Biochemist: The target is dual specificity protein phosphatase 1, isoform X2, possibly just one domain of it. Enzymes of this family remove phosphate from tyrosine as well as from serine and threonine. The binder is a minibinder of 81 residues. Here are the two starting sequences.
Target: MDQFDDYYKNRLQALLRAAYATRFVKDDNVPCQIEEDLFVGSIGAANNKAALKRNNITRILTVAGSMAPAYPNDFTYKVIEVADREDTDLCQYFDECIDFIEEAKRSGGGVFVHCFVGRSRSVTIILAYLIKKRGMILSQALEYVRSKRPQASPNAGFIKQLQKYEQSLRVSKTQESASQPRNVPIEGCGEM
Starting binder: MPSIEELLERAEAVLRDVRRLKREGRLTPEKRAKVRRLIKQAVAELAAFRAAYRNGRDEDAQDYAIELSYTLLGIINLLSQ

The two are predicted to dock like this:
């Protein structure tokens, strides 16, 4: 480690410890409830076993790079390793994440969806869920999520991906209706 | 709490030094691959931090700076064994 001295390492550790404790141990440390069995939040809630248990959470969906499960013996984890960048392809994971959420609800437990900061990646997955499973339009879904977690703010690339996802679901519904009275051909949205 | 500007300067300095250490060729192939992945992650996190800061979202920027600092510390620890 010729290029770093202990001063930089120690300063970074000290700053991280203080800032992290204030922000994610003391302040943003509990899941935000979106629906009865669906929660969103940050690493702070992800590291708060008592709060997770108190909310009857049994499954955790992690949407972040290099973040190992904190409680692998207590919860069922799904991990999607992605960075919060506008050019990250998050849409490819929407349907499998939605399936994970639906499986948790069918099993009678809650699901907690999180990333590190709890503002963009995890919120994007929640929005995709609300669009597909609750029939909300994107603007309605984002307003709803912000009413529960005011800091919700997906990056602009994720917003574009959500818009395309919403459009693909409408095209799929239109093809389904137009091709027959309530029969469905399976194609068009990239599902299986 | 450190200023957002101070965190940015430290992050850029750490990334410069990590790239220099990677060029020295002292890493096993496995460790080199892992460091490369973490550097790409750190670059992405720095971009998220800059975007939040540029758009005047100081609280968002602070949270992204914390995430970036976690990644940078992970790289430093890996390089020091």
């Amino acid at each position: 480690m010729d290029q770093f001295d202990d001063y930089y390492k120690n300063r970074l550790q000290a700053l991280l410890r203080a800032a992290y404790a204030t922000r994610f141990v003391k302040d943003d440390n509990v899941p935000c409830q979106i629906e009865e069995d669906l929660f969103v939040g940050s690493i702070g809630a992800a590291n708060n076993k008592a709060a997770l248990k108190r909310n009857n959470i049994t499954r955790i969906l992690t949407v972040a790079g290099s973040m190992a499960p904190a409680y692998p013996n207590d919860f069922t984890y799904k991990v999607i390793e992605v960075a919060d960048r506008e050019d990250t392809d998050l849409c490819q994971y929407f349907d499998e994440c939605i399936d994970f959420i639906e499986e948790a609800k069918r099993s009678g437990g809650g699901v907690f969806v999180h990333c590190f900061v709890g503002r963009s990646r995890s919120v994007t997955i929640i929005l995709a869920y609300l669009i597909k499973k609750r029939g909300m339009i994107l603007s309605q879904a984002l307003e709803y999520v912000r009413s529960k977690r005011p800091q919700a703010s997906p990056n602009a690339g994720f917003i574009k991906q959500l818009q395309k996802y919403e459009q693909s679901l409408r095209v799929s519904k239109t093809q389904e209706s137009a091709s027959q009275p309530r029969n469905v051909p399976i194609e068009g949205c990239g599902e299986m | 709490m450190p200023s957002i500007e101070e965190l940015l300067e430290r992050a850029e300095a750490v990334l410069r030094d990590v790239r220099r250490l990677k060029r020295e060729g002292r890493l096993t192939p496995e460790k080199r691959a892992k460091v490369r992945r973490l550097i790409k992650q750190a670059v992405a996190e720095l971009a998220a931090f800059r975007a939040a800061y540029r758009n005047g979202r100081d609280e968002d920027a602070q949270d992204y700076a914390i995430e970036l600092s976690y990644t940078l510390l992970g790289i430093i620890n890996l390089l020091s064994q």
What does the site look like?

Structural biologist: It is greasy ground ringed by charge. Target residues Phe4, Tyr8, Leu12, Leu15, Leu16, Ala19 and Phe24 lie on helices, and Phe116 and Val117 on a loop. Around them sit basic residues, Lys9, Arg11, Arg23, Arg85, Arg119 and Arg121, and acidic ones, Asp2, Asp5, Glu81 and Asp84. The binder covers this with three helices. Helix 3 does most of the work, with Asp60, Asp63 and Glu67 facing the arginines. Everything we discuss is computed, not measured: the complexes are models, and the binding effects are predictions scored from those models.

Biochemist: Take Asp60→Leu/Tyr70→Pro, both on helix 3. Is binding to the target lower or higher afterwards?

Structural biologist: Lower, and the predicted drop is large. The working design stays as it was. Before the change, Asp60 forms a salt bridge with target Arg119, and Tyr70 rests against Leu16, Tyr20 and Phe116. Afterwards the model is too uncertain to read any contacts. Proline tends to break helices, which may be the reason, but the pair can't be separated.

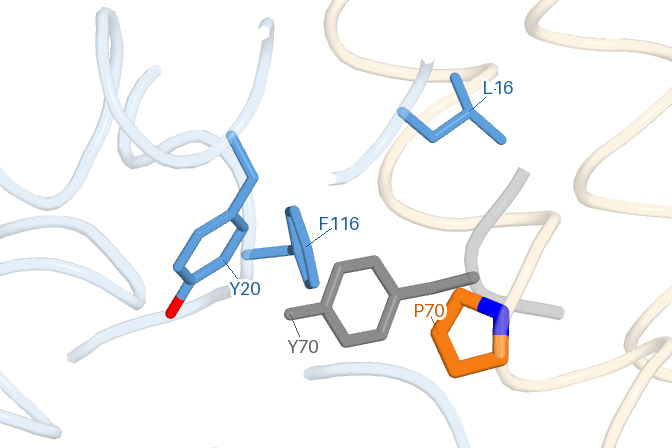
Close-up of Tyr70→Pro with target residues Leu16, Tyr20 and Phe116; the old side chain is gray, the new one orange and the target's residues blue. The close-ups each come from a single predicted structure, whose polar contacts are dashed; the text follows the consensus of the predictions, so the two can differ.

Biochemist: Next is Gln41→Phe, on helix 2. Is that variant going to bind the target worse?

Structural biologist: No, better, by prediction, so Phe41 joins the working design. Gln41 hydrogen-bonds to the backbone of target Gly65 and to Ser66. Phe41 gives those up and lies against Gly65, Glu81, Val82 and Ala83, while the binder's Arg37 gains a salt bridge with Glu81. Probably the large nonpolar ring suits the surface around Val82 and Ala83 better than an amide does.

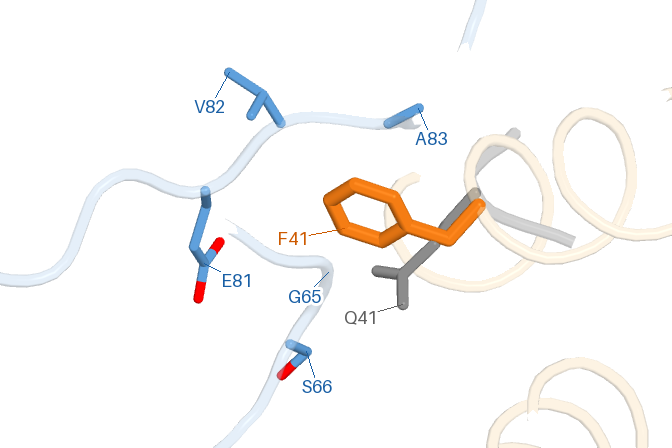
Close-up of Gln41→Phe with target residues Gly65, Ser66, Glu81, Val82 and Ala83.

Biochemist: Does Leu73→Phe, on helix 3, strengthen how the binder holds onto the target?

Structural biologist: No, predicted binding stays roughly where it was, and Leu73 is kept. Leucine already covers target Lys9 and Gln13. Phenylalanine adds Leu12, but the binder's Met1 loses its contact with Ala19. One nonpolar side chain replaces another, so a small effect is unsurprising.

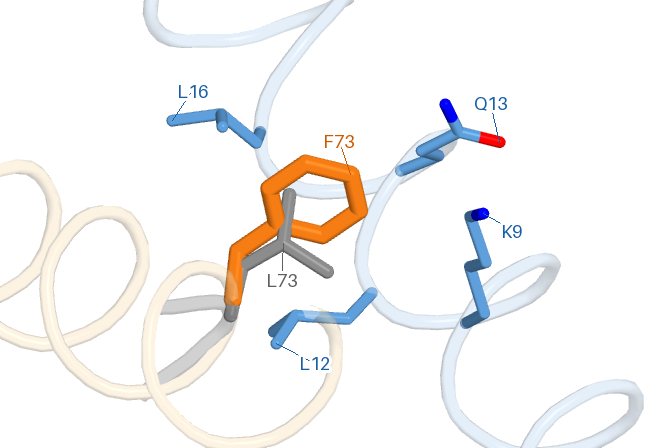
Close-up of Leu73→Phe with target residues Lys9, Leu12, Gln13 and Leu16.

Biochemist: Back to position 41, with Phe41→Ser. Would that bind better or worse than the working design?

Structural biologist: Worse, according to the prediction, so Phe41 stays. Ser41 only grazes target Gly65, Ser66 and Ala83, and contact with Glu81 and Val82 is gone. On helix 1, the binder's Asp17 also leaves Phe4 and ends up near Asp5, a like charge. The simplest inference is that serine is too small to cover this patch.

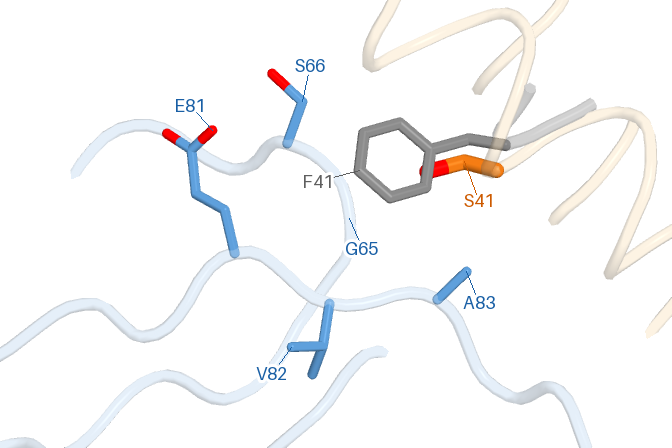
Close-up of Phe41→Ser with target residues Gly65, Ser66, Glu81, Val82 and Ala83.

Biochemist: Consider Leu38→Ile/Tyr64→Phe, on helices 2 and 3. If those were the only differences from the working design, would binding remain the same?

Structural biologist: Yes, it is expected to remain about the same, and neither mutation is kept. Ile38 settles against target Ser66, which Leu38 only brushes. Phe64 lacks the hydroxyl of tyrosine, so the hydrogen bond to Asp84 disappears. Elsewhere, the binder's Arg10 gains Tyr8 and its Met1 loses Ala19. The lost hydrogen bond may matter little, or something else may offset it.

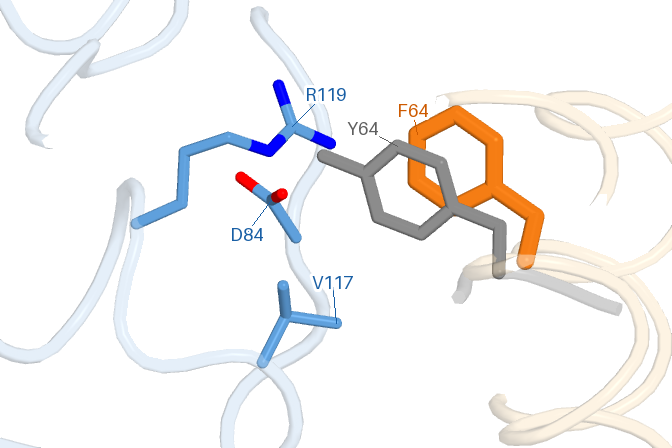
Close-up of Tyr64→Phe with target residues Asp84, Val117 and Arg119.

Biochemist: Now Phe41→Glu/Glu59→Lys, on helices 2 and 3. Does binding rise?

Structural biologist: No, it falls in the prediction, and the working design is unchanged. Glu41 still meets target Gly65 and Ala83 but loses Glu81 and Val82, and the salt bridge from Arg37 to Glu81 goes too. Residue 59 only skims Arg119 in either form. Asp17 again drifts from Phe4 towards Asp5, though Leu73 gains Leu12 and Leu16. A charged side chain probably fits the patch at 41 poorly, but Lys59 could share the blame.

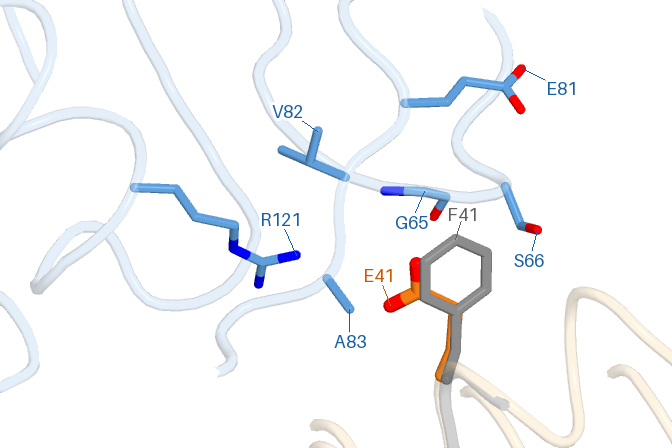
Close-up of Phe41→Glu with target residues Gly65, Ser66, Glu81, Val82, Ala83 and Arg121.

Biochemist: What of Pro2→Phe/Glu67→Ile, one in the N-terminal loop and one on helix 3? Is binding lower or higher?

Structural biologist: Lower, by prediction, so Pro2 and Glu67 remain. Phe2 keeps target Leu15 and adds Ala19. Ile67 keeps Phe116 and adds Val117, but it can't make Glu67's salt bridge with Arg121. That lost charge pairing is a plausible cause, although the two mutations aren't tested apart.

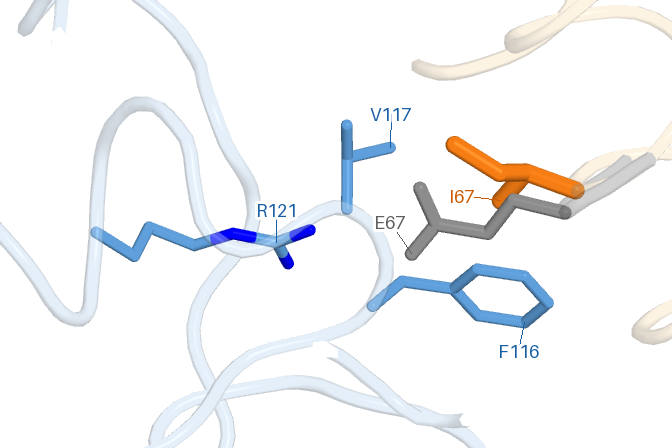
Close-up of Glu67→Ile with target residues Phe116, Val117 and Arg121.

Biochemist: Ser69→Ala/Leu72→Ala trims two helix 3 side chains. Is that variant going to bind the target worse?

Structural biologist: No, better, the prediction says, and both alanines are carried forward. Their own contacts hardly change: residue 69 lightly touches target Leu12 and Leu15 before, Leu12 and Leu16 after, and residue 72 lightly touches Leu12 throughout. Elsewhere, the binder's Pro2 reaches Ala18 and Ala19 and Glu6 reaches Leu15, while Asp63 loses its salt bridge with Arg119. These shifts don't fully explain the gain.

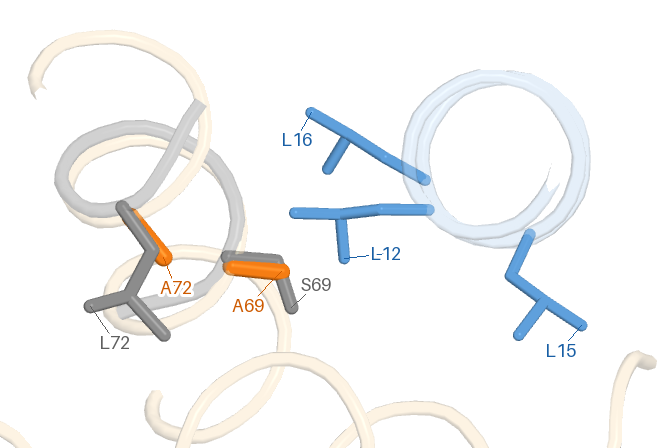
Close-up of Ser69→Ala and Leu72→Ala with target residues Leu12, Leu15 and Leu16.

Biochemist: Does Arg10→Glu/Phe41→Tyr, on helices 1 and 2, strengthen the binder's hold?

Structural biologist: No, predicted binding stays about level, and neither is adopted. Arg10 sits beside target Arg11, a like charge; Glu10 turns that into a salt bridge. Tyr41 keeps most of the contacts of Phe41, though not Glu81, and adds hydrogen bonds to Arg121 and to the backbone of Gly65 and Val82. Against that, Glu6 loses its salt bridge with Arg11, Leu7 loses Leu16 and Ala44 loses Arg85. Gains and losses may simply cancel.

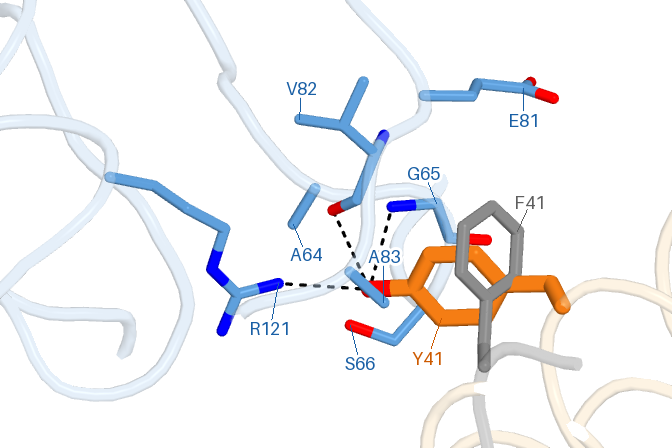
Close-up of Phe41→Tyr with target residues Ala64, Gly65, Ser66, Glu81, Val82, Ala83 and Arg121.

Biochemist: Would Asp17→Arg/Ile66→Met, on helices 1 and 3, bind better or worse than the working design?

Structural biologist: Better, as modelled, and both mutations are carried forward. Arg17 stays against target Phe4 and gains a salt bridge with Asp5, so opposite charges now meet there. Met66 keeps Ala19, Arg23 and Phe116, picks up Leu16, and gives up Tyr20 and Phe24. Asp63 also regains Arg119. The charge swap is a reasonable explanation, but Met66 may contribute.

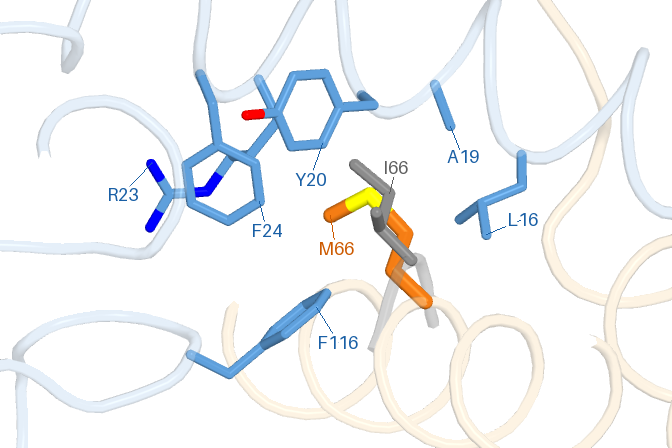
Close-up of Ile66→Met with target residues Leu16, Ala19, Tyr20, Arg23, Phe24 and Phe116.

Biochemist: If Ala13→Gly, on helix 1, were the only difference, would binding remain the same?

Structural biologist: Yes, it is predicted to remain the same, and Ala13 stays. Alanine rests against target Tyr8, whereas glycine, with no side chain to offer, only skims it. The binder's Leu21 also loses the target's Met1. The methyl group of Ala13 seems to be worth little here.

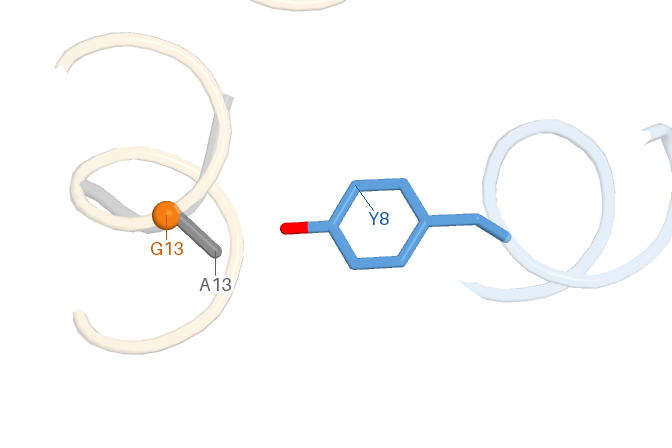
Close-up of Ala13→Gly with target residue Tyr8.

Biochemist: Does binding rise after Arg10→Thr/Ile76→Val, on helices 1 and 3?

Structural biologist: Yes, it rises in the prediction, and both are carried forward. Arg10 hydrogen-bonds to target Tyr7 but crowds Arg11. Thr10 hydrogen-bonds to Arg11 and lies against Tyr8, Arg11, Leu12 and Leu15. Val76 keeps Lys9 and trades Tyr8 for Asp5. The binder's Met1 also gains Ala19 and Arg23. Losing the like charge may help, but Glu10 lost it too and came out level beside Tyr41, so that can't be the whole story.

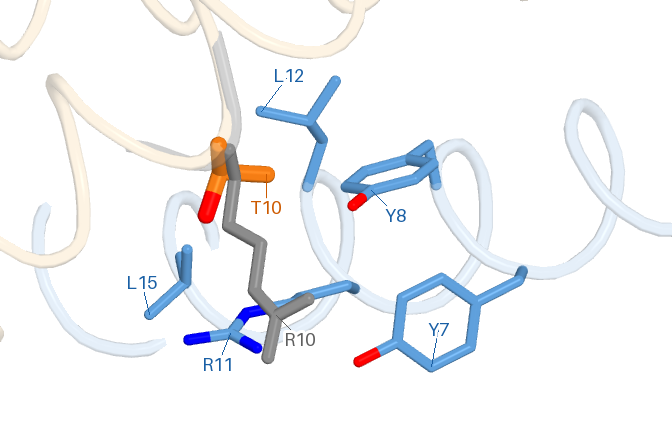
Close-up of Arg10→Thr with target residues Tyr7, Tyr8, Arg11, Leu12 and Leu15.

Biochemist: Then Ala13→Gly/Tyr64→His, on helices 1 and 3. Lower or higher?

Structural biologist: Lower, by prediction, and neither is kept. Gly13 again only skims target Tyr8. His64 still lies against Asp84 but loses the hydrogen bond. Thr71 gains a hydrogen bond to Ser66, while Met1 loses Arg23 and Phe41 loses Ala83. Since Gly13 alone was level in an earlier background, suspicion falls on His64, without proof.

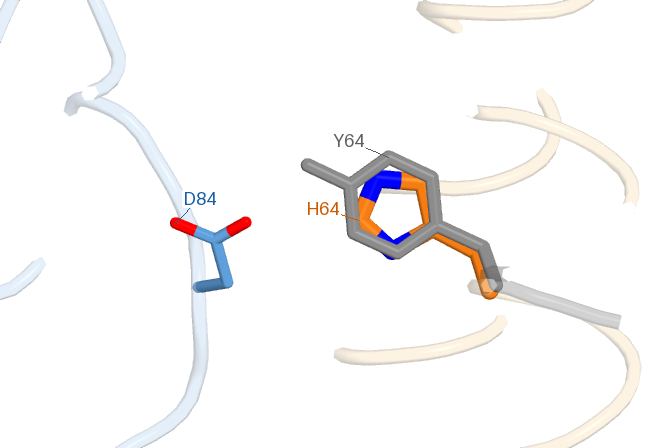
Close-up of Tyr64→His with target residue Asp84.

Biochemist: Is the Ala48→Ser/Ala51→Glu variant, with both changes on helix 2, going to bind the target worse?

Structural biologist: No, about equally, by prediction, and the alanines stay. Ser48 hydrogen-bonds to target Arg85 and to the backbone of Asp84, and Glu51 adds a salt bridge with Arg85. Meanwhile Arg17 loses its salt bridge with Asp2, which may offset some of the gain.

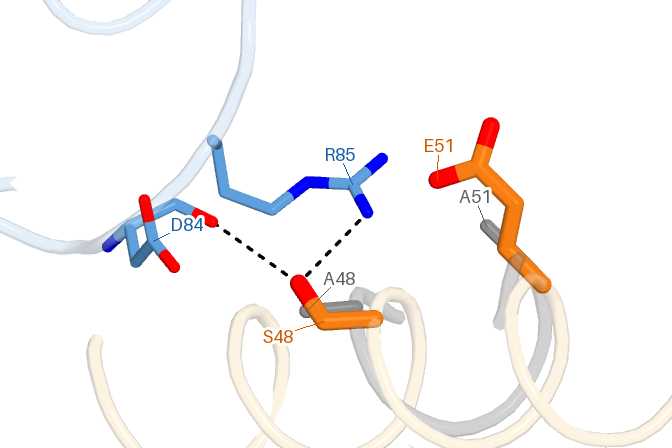
Close-up of Ala48→Ser and Ala51→Glu with target residues Asp84 and Arg85.

Biochemist: Does Pro2→Ile/Ala48→Ser, in the N-terminal loop and helix 2, strengthen the hold?

Structural biologist: No, predicted binding gets weaker, so both are dropped. Ile2 keeps target Leu15 but loses Ala18 and Ala19, and neighboring Met1 loses Ala19, Thr22 and Arg23. Ser48 still hydrogen-bonds to the backbone of Asp84. Ser48 came out level alongside Glu51, so the loss of nonpolar contact around Ile2 is the likelier cause.

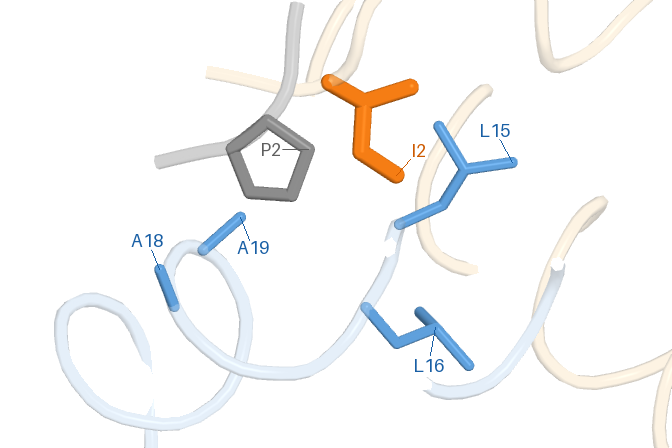
Close-up of Pro2→Ile with target residues Leu15, Leu16, Ala18 and Ala19.

Biochemist: Would Tyr64→His/Ser80→Gln, both on helix 3, bind better or worse than the working design?

Structural biologist: Worse, the prediction says, and both are rejected. His64 again keeps its contact with target Asp84 without the hydrogen bond. Gln80 leaves the target's Met1 for Asp5 and hydrogen-bonds to Asp6 and Lys9. So polar contacts are gained, yet the result is poorer. His64 is common to both losing pairs, but Gln80 can't be cleared.

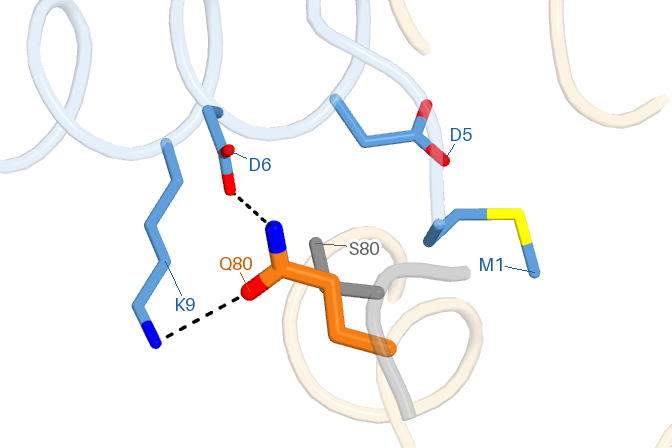
Close-up of Ser80→Gln with target residues Met1, Asp5, Asp6 and Lys9.

Biochemist: Suppose Ala51→Glu, on helix 2, is the only difference. Does binding remain the same?

Structural biologist: Yes, the same as far as the prediction can tell, and Ala51 stays. Alanine has no steady contact with the target. Glu51 forms a salt bridge with Arg85 but also sits near Glu86, so attraction and repulsion may roughly balance.

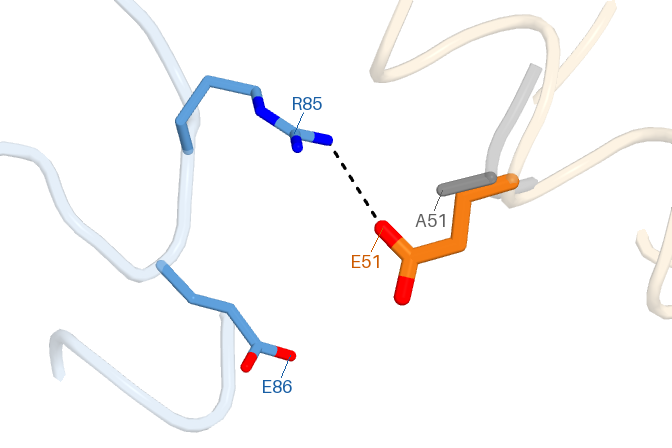
Close-up of Ala51→Glu with target residues Arg85 and Glu86.

Biochemist: And Arg26→Lys/Ala51→Glu, in a loop and on helix 2: does binding rise?

Structural biologist: No, it stays flat in the prediction, and the working design is unchanged. Arg26 has a salt bridge with target Asp2, while Lys26 makes no steady contact. Glu51 again pairs with Arg85 near Glu86. As Glu51 alone was level, the salt bridge of Arg26 seems to add little.

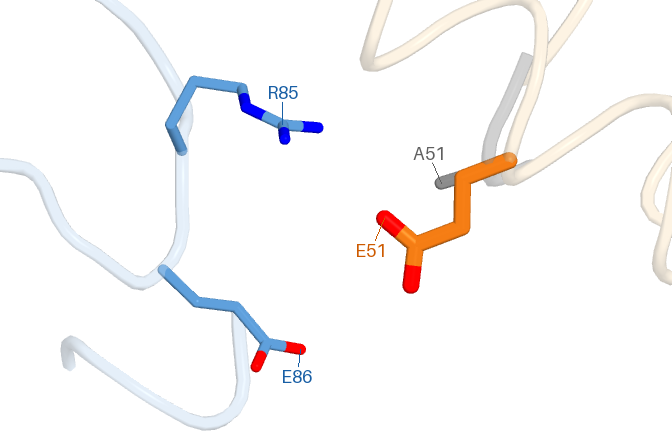
Close-up of Ala51→Glu, made together with Arg26→Lys, with target residues Arg85 and Glu86.

Biochemist: Which design is best overall, then?

Structural biologist: The one that took in Thr10 and Val76. It also carries Arg17, Phe41, Met66, Ala69 and Ala72, and its predicted binding is far better than the starting design's.
Best design: MPSIEELLETAEAVLRRVRRLKREGRLTPEKRAKVRRLIKFAVAELAAFRAAYRNGRDEDAQDYAMELAYTALGIVNLLSQ

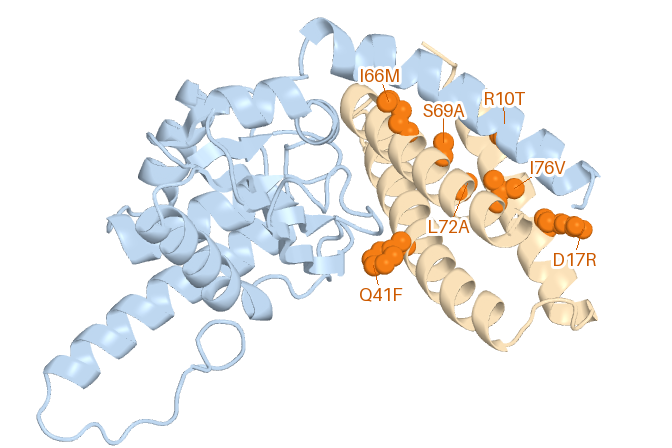
The whole final complex, with the target pale blue, the binder pale orange and the side chains that differ from the start shown as orange spheres.

Biochemist: So what does this target want from a binder?

Structural biologist: The predictions favor an aromatic side chain at position 41, against target Gly65, Val82 and Ala83. Phenylalanine beats glutamine and serine in single changes; glutamate also loses, though in a pair, and tyrosine comes out level in a pair.

On helix 3, they favor keeping acids at 60, 63 and 67 to face Arg23, Arg119 and Arg121. Replacing 60 or 67 with a nonpolar residue goes badly, though always alongside another mutation. Between those acids and beyond them, nonpolar side chains suit Leu12, Leu16, Ala19 and Phe116: Met66, Ala69, Tyr70, Ala72 and Leu73, with Phe73 equally acceptable. Proline at 70 is best avoided. Tyrosine is the safe choice at 64, since histidine appears only in losing pairs.

On helix 1, an arginine at 17 suits Asp2 and Asp5, and a small polar threonine at 10 suits the ground beside Arg11. Both arrive in winning pairs, so their individual shares are unknown. In the N-terminal loop, Pro2 looks worth keeping, as phenylalanine and isoleucine each sit in a losing pair.

Biochemist: And extra polar contacts at the rim?

Structural biologist: Don't count on them. Glu51 gains a salt bridge and Gln80 gains hydrogen bonds, yet neither variant is predicted to bind better. What the predictions reward is nonpolar cover at the center and opposite charges facing each other around it.